# Nanobody substitutions against 8-oxo-dGTP diphosphatase

Target, 8-oxo-dGTP diphosphatase from Mycoplasmatota: MMIFKYTLVFIKCEDEILLINREKPSWMGRWNGIGGRIEDGETPDECAKRELFEETGMVVDDLQCLAKVGWIISDDYETLGGMYCYLGEIDHSKKIHTPVKTDEGIIDWKKISWIMDEENTGIPDNIPTFLPGMLVGDYKTYLCKYLHKFDLLGETIEHSLEFPDIKIK

Starting nanobody, numbered sequentially along the chain: EVQLVESGGGLVQPGGSLRLSCVGSGRMSSMILMGWYRQAPGQEPEFLARIISRGITDYADSVKGRFTISRDLAKSTVYLQMDYLKPEDTAVYYCNALDADNVKLAWGQGTQVTVSS

Co-folded model of the target and the binder:
Amino acid sequence: MMIFKYTLVFIKCEDEILLINREKPSWMGRWNGIGGRIEDGETPDECAKRELFEETGMVVDDLQCLAKVGWIISDDYETLGGMYCYLGEIDHSKKIHTPVKTDEGIIDWKKISWIMDEENTGIPDNIPTFLPGMLVGDYKTYLCKYLHKFDLLGETIEHSLEFPDIKIK
Amino acid sequence: EVQLVESGGGLVQPGGSLRLSCVGSGRMSSMILMGWYRQAPGQEPEFLARIISRGITDYADSVKGRFTISRDLAKSTVYLQMDYLKPEDTAVYYCNALDADNVKLAWGQGTQVTVSS
Repeated sequence: MMIFKYTLVFIKCEDEILLINREKPSWMGRWNGIGGRIEDGETPDECAKRELFEETGMVVDDLQCLAKVGWIISDDYETLGGMYCYLGEIDHSKKIHTPVKTDEGIIDWKKISWIMDEENTGIPDNIPTFLPGMLVGDYKTYLCKYLHKFDLLGETIEHSLEFPDIKIK
Repeated sequence: EVQLVESGGGLVQPGGSLRLSCVGSGRMSSMILMGWYRQAPGQEPEFLARIISRGITDYADSVKGRFTISRDLAKSTVYLQMDYLKPEDTAVYYCNALDADNVKLAWGQGTQVTVSS
């Protein structure tokens, strides 16, 4: 059974990352990475590239998976989920102009200093925990524990993430 | 352009304690990852500890339970408290930090720790 069913993609240009503010429920109203659900028969790498192209029109060949981020809400194993997190880098000559309205929402380049500001409420609460390790190329696995959806209790770095063995018929 | 300066190294007997400090010249609020490494003569550098956003910490197995990383953002300082020191902990200790403003990993020049009777 695959718990990590999503991809998240950060494209970096110098000190900025391309984010999307989605118009649909789930992360609506906050700036998040590019990404989506992994389709049947698709690898995480294929999903990351597909979602990047679908949402931005960009093709970046050197996407690196630098984190796995799992989550659980209220210690309820039925809420277990997770994502493979990718980082790609482009040079300034390939930087698309933003903001741009897309079918999924608005994409825009955001300063990493803005993303990482501890007072920032415009991004998912877990990004400041796992993005710094990705930026230095240091693969880690993280577990985010929530009290309620959007109410982050805490995060841990797991050297080896093994979710409980949950067998689903 | 972030400059990092380690201090607090020295000679200590086995079982003793030391507290290393790493003072940064830039805004500590822009340091999104701070950590400690060590290198003994003839050895590859070894990760010891890091502290990231919201105070989340990570430790190498070799020092877990003996070393503690912390930070004081008002003083632009990150600390490494080292307890129950062993001769095997003898090395040059380096701090590093990632500055969100220029997104480059900066390193200090190192401080010597010697654990010997």

All structures and binding outcomes here were computed, not measured.

## CDR2 and CDR1 near target T129 and P132

The first variant made the substitution I52V in the nanobody's CDR2, where the isoleucine rested against target T129. Predicted affinity was essentially unchanged, and the starting design remained the parent sequence. V52 only grazed target T129 and P132, and binder S53 lost contact with target P128, suggesting that neither original contact contributed much.

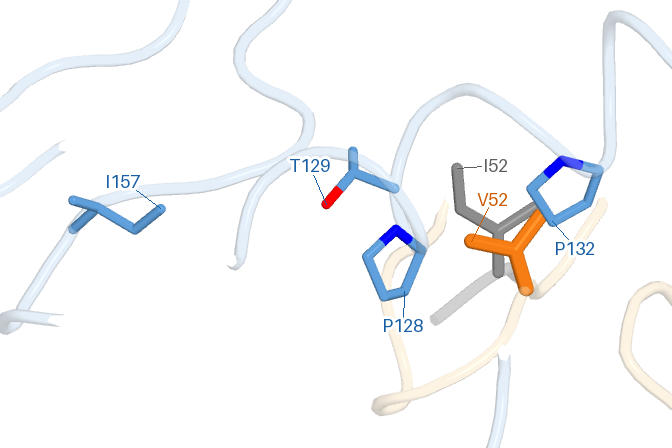
I52V beside target P128, T129 and P132, with the old side chain gray, the new one orange and target residues blue. In every panel, a dashed line is a polar contact in that particular model; some don't hold up in repeat predictions, and the text doesn't count them.

The next variant combined I32V, L33I and I52L. In CDR1, I32 had lain against target M116 and P132, and L33 against P132 and V136, while I52 met target T129. The result was a large predicted loss, with no reliable placement of the nanobody. All three replacements were still aliphatic, so shape may matter as well as hydrophobicity, though no single substitution could be blamed.

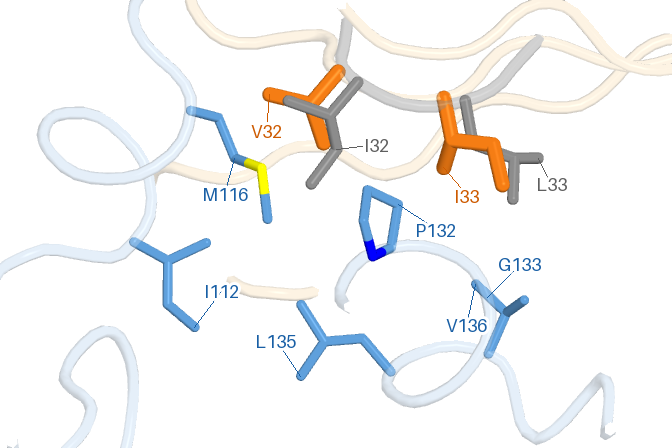
I32V and L33I with target M116, P132 and V136.

## CDR3 and its neighbours along target S113 to D138

L98R replaced a CDR3 leucine that sat against target L135 and V136. Predicted affinity fell steeply, and the variant was discarded. Its binding mode was too uncertain to read, but two aliphatic neighbours would offer a charged guanidinium group little in return for shedding its water.

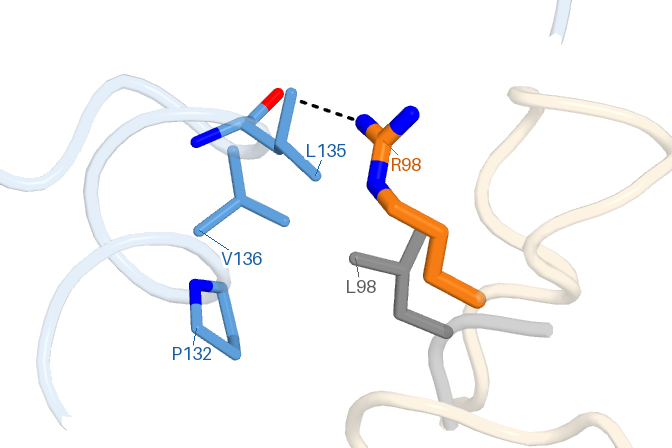
L98R near target P132, L135 and V136.

R54S, A100K and V103A came together. Binder R54 had only brushed target E118, D125 and E155, A100 touched target S113, and V103 lay against target K12, D15 and I112. This variant badly underperformed in silico. S54 had no lasting partner, K100 still met S113, and A103 kept only D15.

The nanobody also shifted, gaining a hydrogen bond from its R50 to target Y142 and a salt bridge from its K64 to target E162, while binder S53 and I56 left target P128 and T129, respectively. The new polar links apparently could not make up for the lost packing.

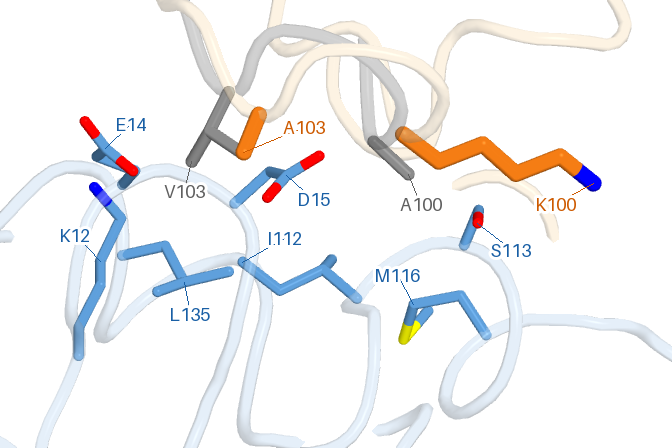
V103A and A100K near target K12, D15, I112 and S113.

A100N changed just the alanine facing target S113. It was predicted to impair binding and was not kept. Asparagine still touched S113, so the contacts did not explain the loss. A larger, polar side chain may simply fit less comfortably there.

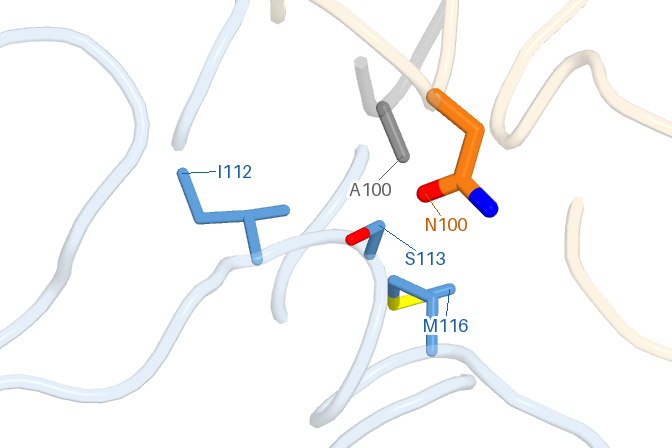
A100N beside target I112, S113 and M116.

Another variant carried L33F, L98Q and D101E. The two leucines had together covered target P132, L135 and V136, whereas D101 barely reached target D15 and S113. The set was expected to reduce affinity greatly, and no dependable complex emerged. A bulky ring and a polar amide could each have disturbed that nonpolar patch, but their effects were not separated.

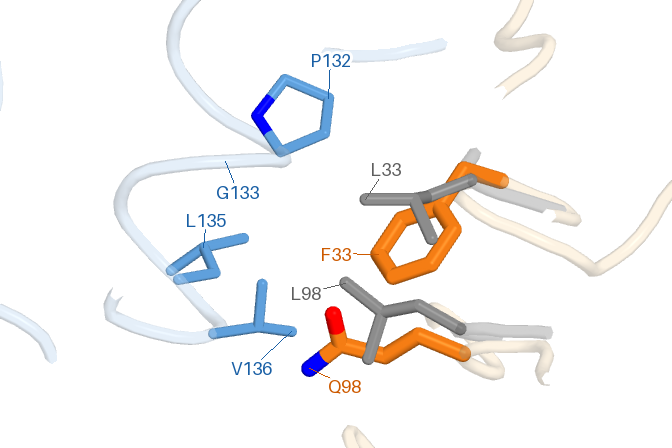
L33F and L98Q facing target P132, L135 and V136.

R50F exchanged a CDR2 arginine that lay against target D138 and formed a salt bridge with it. A large predicted loss followed, leaving the parent sequence unchanged. The model could not settle on a bound arrangement. Phenylalanine cannot pair with a carboxylate, so the likely cost was leaving D138 without its partner.

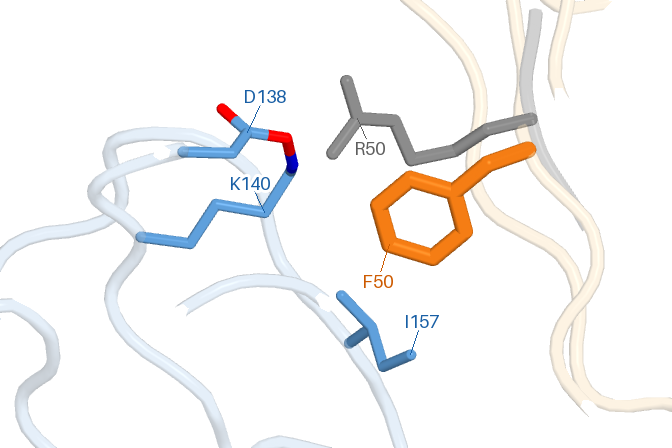
R50F near target D138, K140 and I157.

I32L and L33V changed the CDR1 pair covering target M116, P132 and V136, alongside Y59F, whose tyrosine had skimmed target H159. Predicted affinity dropped sharply. L32 now met target I112 and M116, V33 kept only P132, and F59 grazed target K140. The nanobody moved, separating its I56 from target T129 and its A100 from target S113. This again suggested that the original I32 and L33 shapes helped seat the binder, although Y59F may have contributed to the loss.

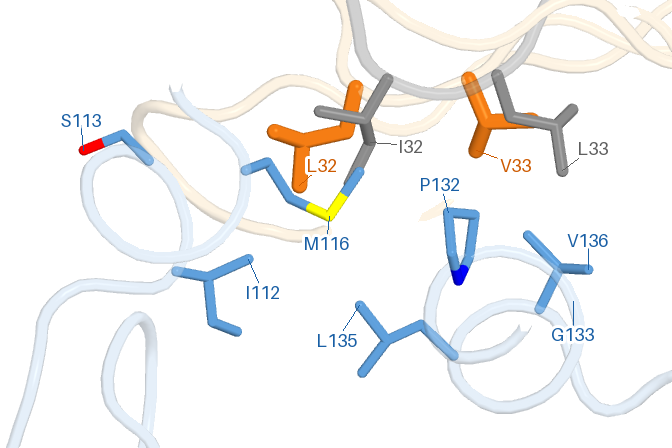
I32L and L33V with target I112, M116, P132 and V136.

## The loops around target D15, K140 and V136

M28N, N102P and L105Q were tried together. Binder M28 and N102 had no persistent contacts, and L105 touched target V136. The variant outperformed in silico and became the parent sequence.

N28 remained free, P102 lightly touched target D15, and Q105 still lay against V136. Binder L98 additionally reached target P132, and the backbone of binder V103 hydrogen-bonded to D15, although binder D101 now sat near that same negative charge. Proline restricts backbone motion and may have held CDR3 in a useful shape, but its share of the gain was not isolated.

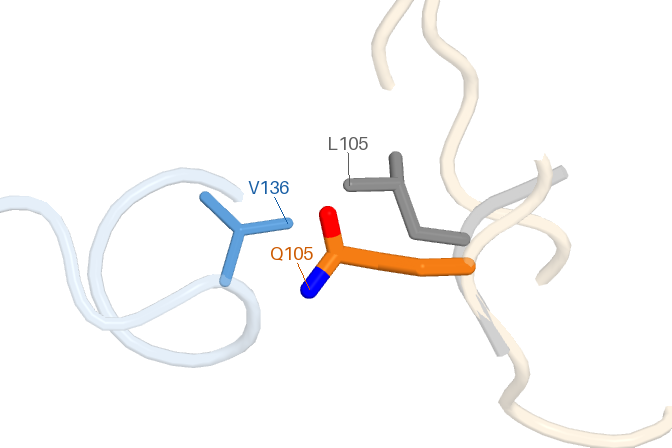
L105Q beside target V136.

On this new parent sequence came R54K, D58E and D101Y. Binder R54 had rested on target P128, D58 formed a salt bridge with target K140, and D101 lay near target D15. The combination was predicted to impair binding severely.

K54 made a backbone hydrogen bond to target E118, and Y101 leaned on D15, but binder V103 lost its hydrogen bond to D15. E58 only skimmed target K140 and Y142. Glutamate kept the charge without keeping the salt bridge, so side-chain length probably matters at position 58.

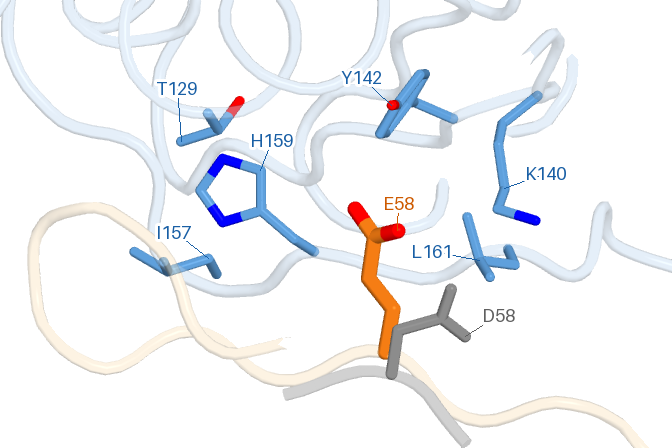
D58E near target K140, Y142 and H159.

L33Y, I52R and A100R each introduced a larger side chain. In the parent sequence, L33 contacted target P132 and V136, I52 just reached target T129, and A100 sat against target I112 and S113. Predicted affinity fell a long way, and the nanobody could not be placed with confidence. Crowding and the burial of polar groups were plausible causes, at any of the three sites.

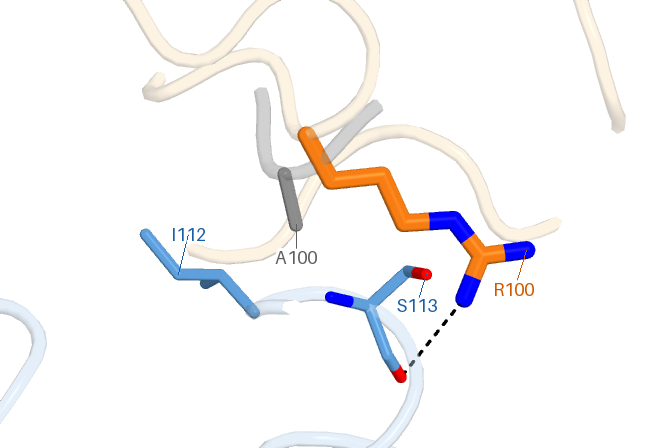
A100R beside target I112 and S113.

## CDR1 near target S113, and the surrounding loops

M31L altered a CDR1 residue with no regular partner on the target. It made no appreciable difference to predicted affinity and was not carried forward. Leucine found no partner either, consistent with a position outside the contact surface.

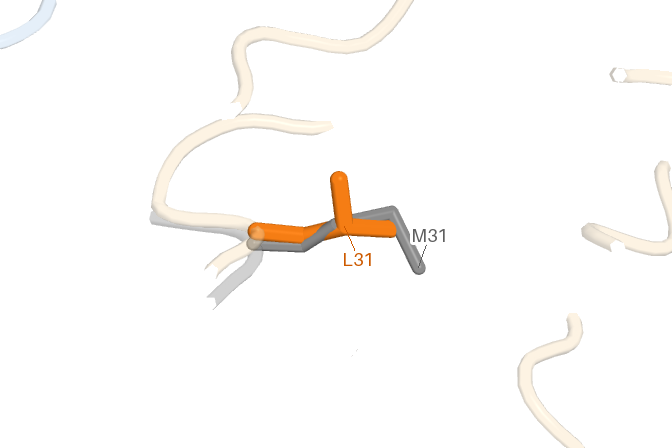
M31L, with no target residue close enough to draw.

S30Q, I52V and I56L followed. Binder S30 had made no stable contact, I52 grazed target T129, and I56 lay against it. This variant gave a predicted gain and took over as the parent sequence.

Q30 touched target S113 and hydrogen-bonded to its backbone, V52 settled against T129, and L56 spanned target T129, Y142 and L161. Binder R54 gained a hydrogen bond to the target D117 backbone and contact with E118, while binder Y37 lost a hydrogen bond to target D138. Since I52V alone had been neutral in the starting design, the reach of Q30 and the broader packing of L56 seemed the likelier contributors.

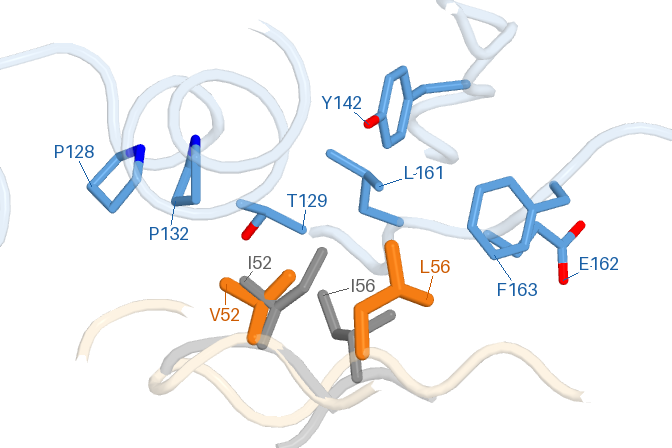
I56L and I52V with target T129, Y142 and L161.

The next variant held N28S, Q30N and Q105E. N28 had been free of the target, Q30 bonded to the target S113 backbone, and Q105 touched target V136. It underperformed in silico. S28 stayed free and E105 kept V136, but N30 made no lasting contact, and binder L56 lost target L161. Asparagine, one methylene shorter than glutamine, probably could not reach S113, though the added charge at 105 might also have hurt.

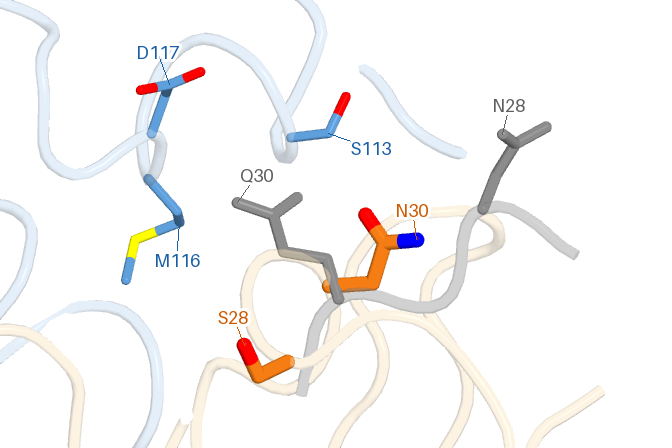
Q30N and N28S, with target S113, M116 and D117.

D58N, L98F and D101N changed the residues that, respectively, paired with target K140, covered target L135 and V136, and sat near target D15. They were expected to reduce affinity substantially. F98 retained both neighbours, but N58 barely met K140 and N101 had no regular contact. Binder R71 formed a salt bridge with target E118, while binder V103 lost its hydrogen bond to D15. Losing that bond and the K140 salt bridge may have outweighed any relief of repulsion, and a poor fit of the phenylalanine ring could not be excluded.

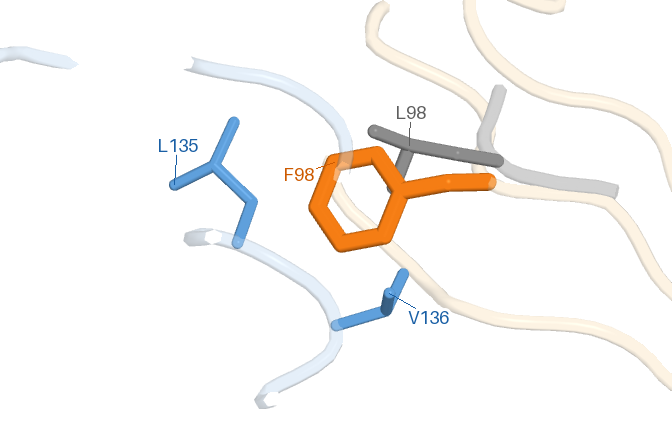
L98F beside target L135 and V136, with the old binder laid onto the new pose.

Q30S, D101N and Q105E were then combined, replacing the residues next to target S113, D15 and V136, respectively. Predicted affinity fell, so the parent sequence was retained. S30 no longer held S113, N101 brushed D15, and E105 stayed on V136. Binder R54 gained a backbone hydrogen bond, and binder R71 a salt bridge, to target E118, but binder I32 and R50 lost packing against target P132 and D138, respectively. A side chain too short at 30 was again a plausible cause, but both variants that shortened Q30 also carried Q105E.

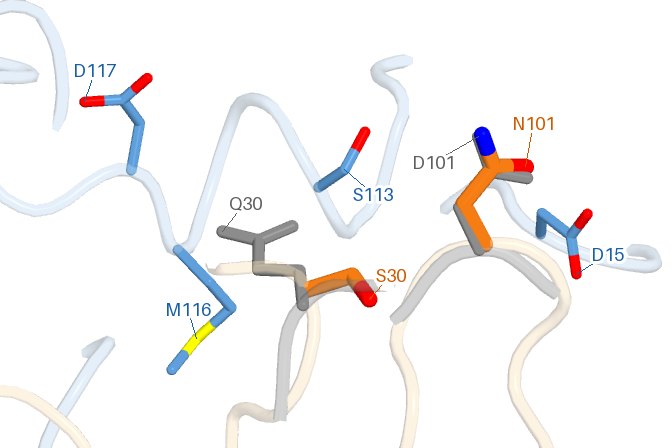
Q30S and D101N near target D15, S113 and D117.

S29V replaced a CDR1 serine that had no consistent target contact. It was predicted to improve binding and was kept. V29 did not engage the target either, although binder S53 gained a hydrogen bond to target E118. The effect was presumably indirect, perhaps through the branched valine steadying the loop.

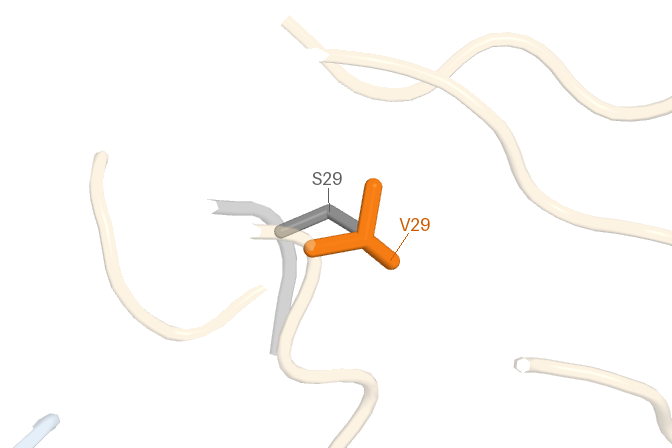
S29V, with no target residue near enough to show.

## The interface as a whole

The best design carried M28N, S29V, S30Q, I52V, I56L, N102P and L105Q. It far outperformed the starting nanobody in silico, with a confidently modelled interface.

Final sequence: EVQLVESGGGLVQPGGSLRLSCVGSGRNVQMILMGWYRQAPGQEPEFLARIVSRGLTDYADSVKGRFTISRDLAKSTVYLQMDYLKPEDTAVYYCNALDADPVKQAWGQGTQVTVSS

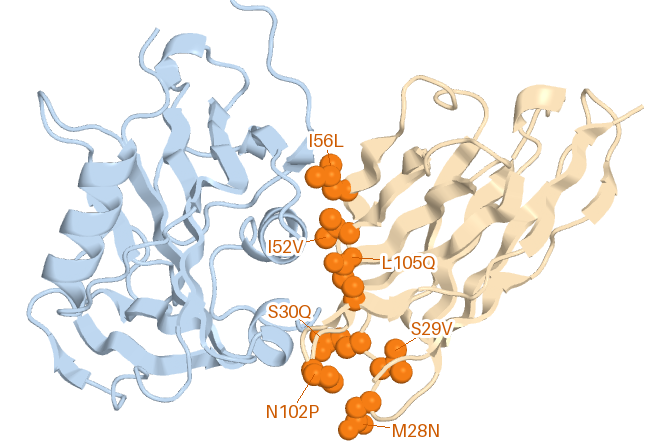
The final complex, with the target pale blue, the binder pale orange and side chains that differ from the start as orange spheres.

The predictions favor aliphatic side chains over target M116, P132, L135 and V136, supplied by binder I32, L33 and L98. Every variant that changed one of these fared far worse, though only L98R was tested alone. They also favor two salt bridges, from binder R50 to target D138 and from binder D58 to target K140. Neither glutamate nor asparagine at 58 preserved the latter.

Around that core, the predictions favor a small alanine at 100 and a long, neutral glutamine at 30, both facing target S113. Leucine at 56 covered target T129, Y142 and H159 to L161, and position 52 accepted isoleucine or valine. Binder S53 and R54 provided polar partners for target E118, while V103 touched target I112 and bonded to D15 through its backbone. Valine at 29, and possibly proline at 102, appeared to help by shaping the loops.

The predictions argue against charge or altered shapes on the nonpolar patch, larger residues at 100, and breaking either salt bridge. They give no support to replacing binder D101 merely because it lies near target D15, since every variant that changed it, always with other substitutions, showed a predicted loss.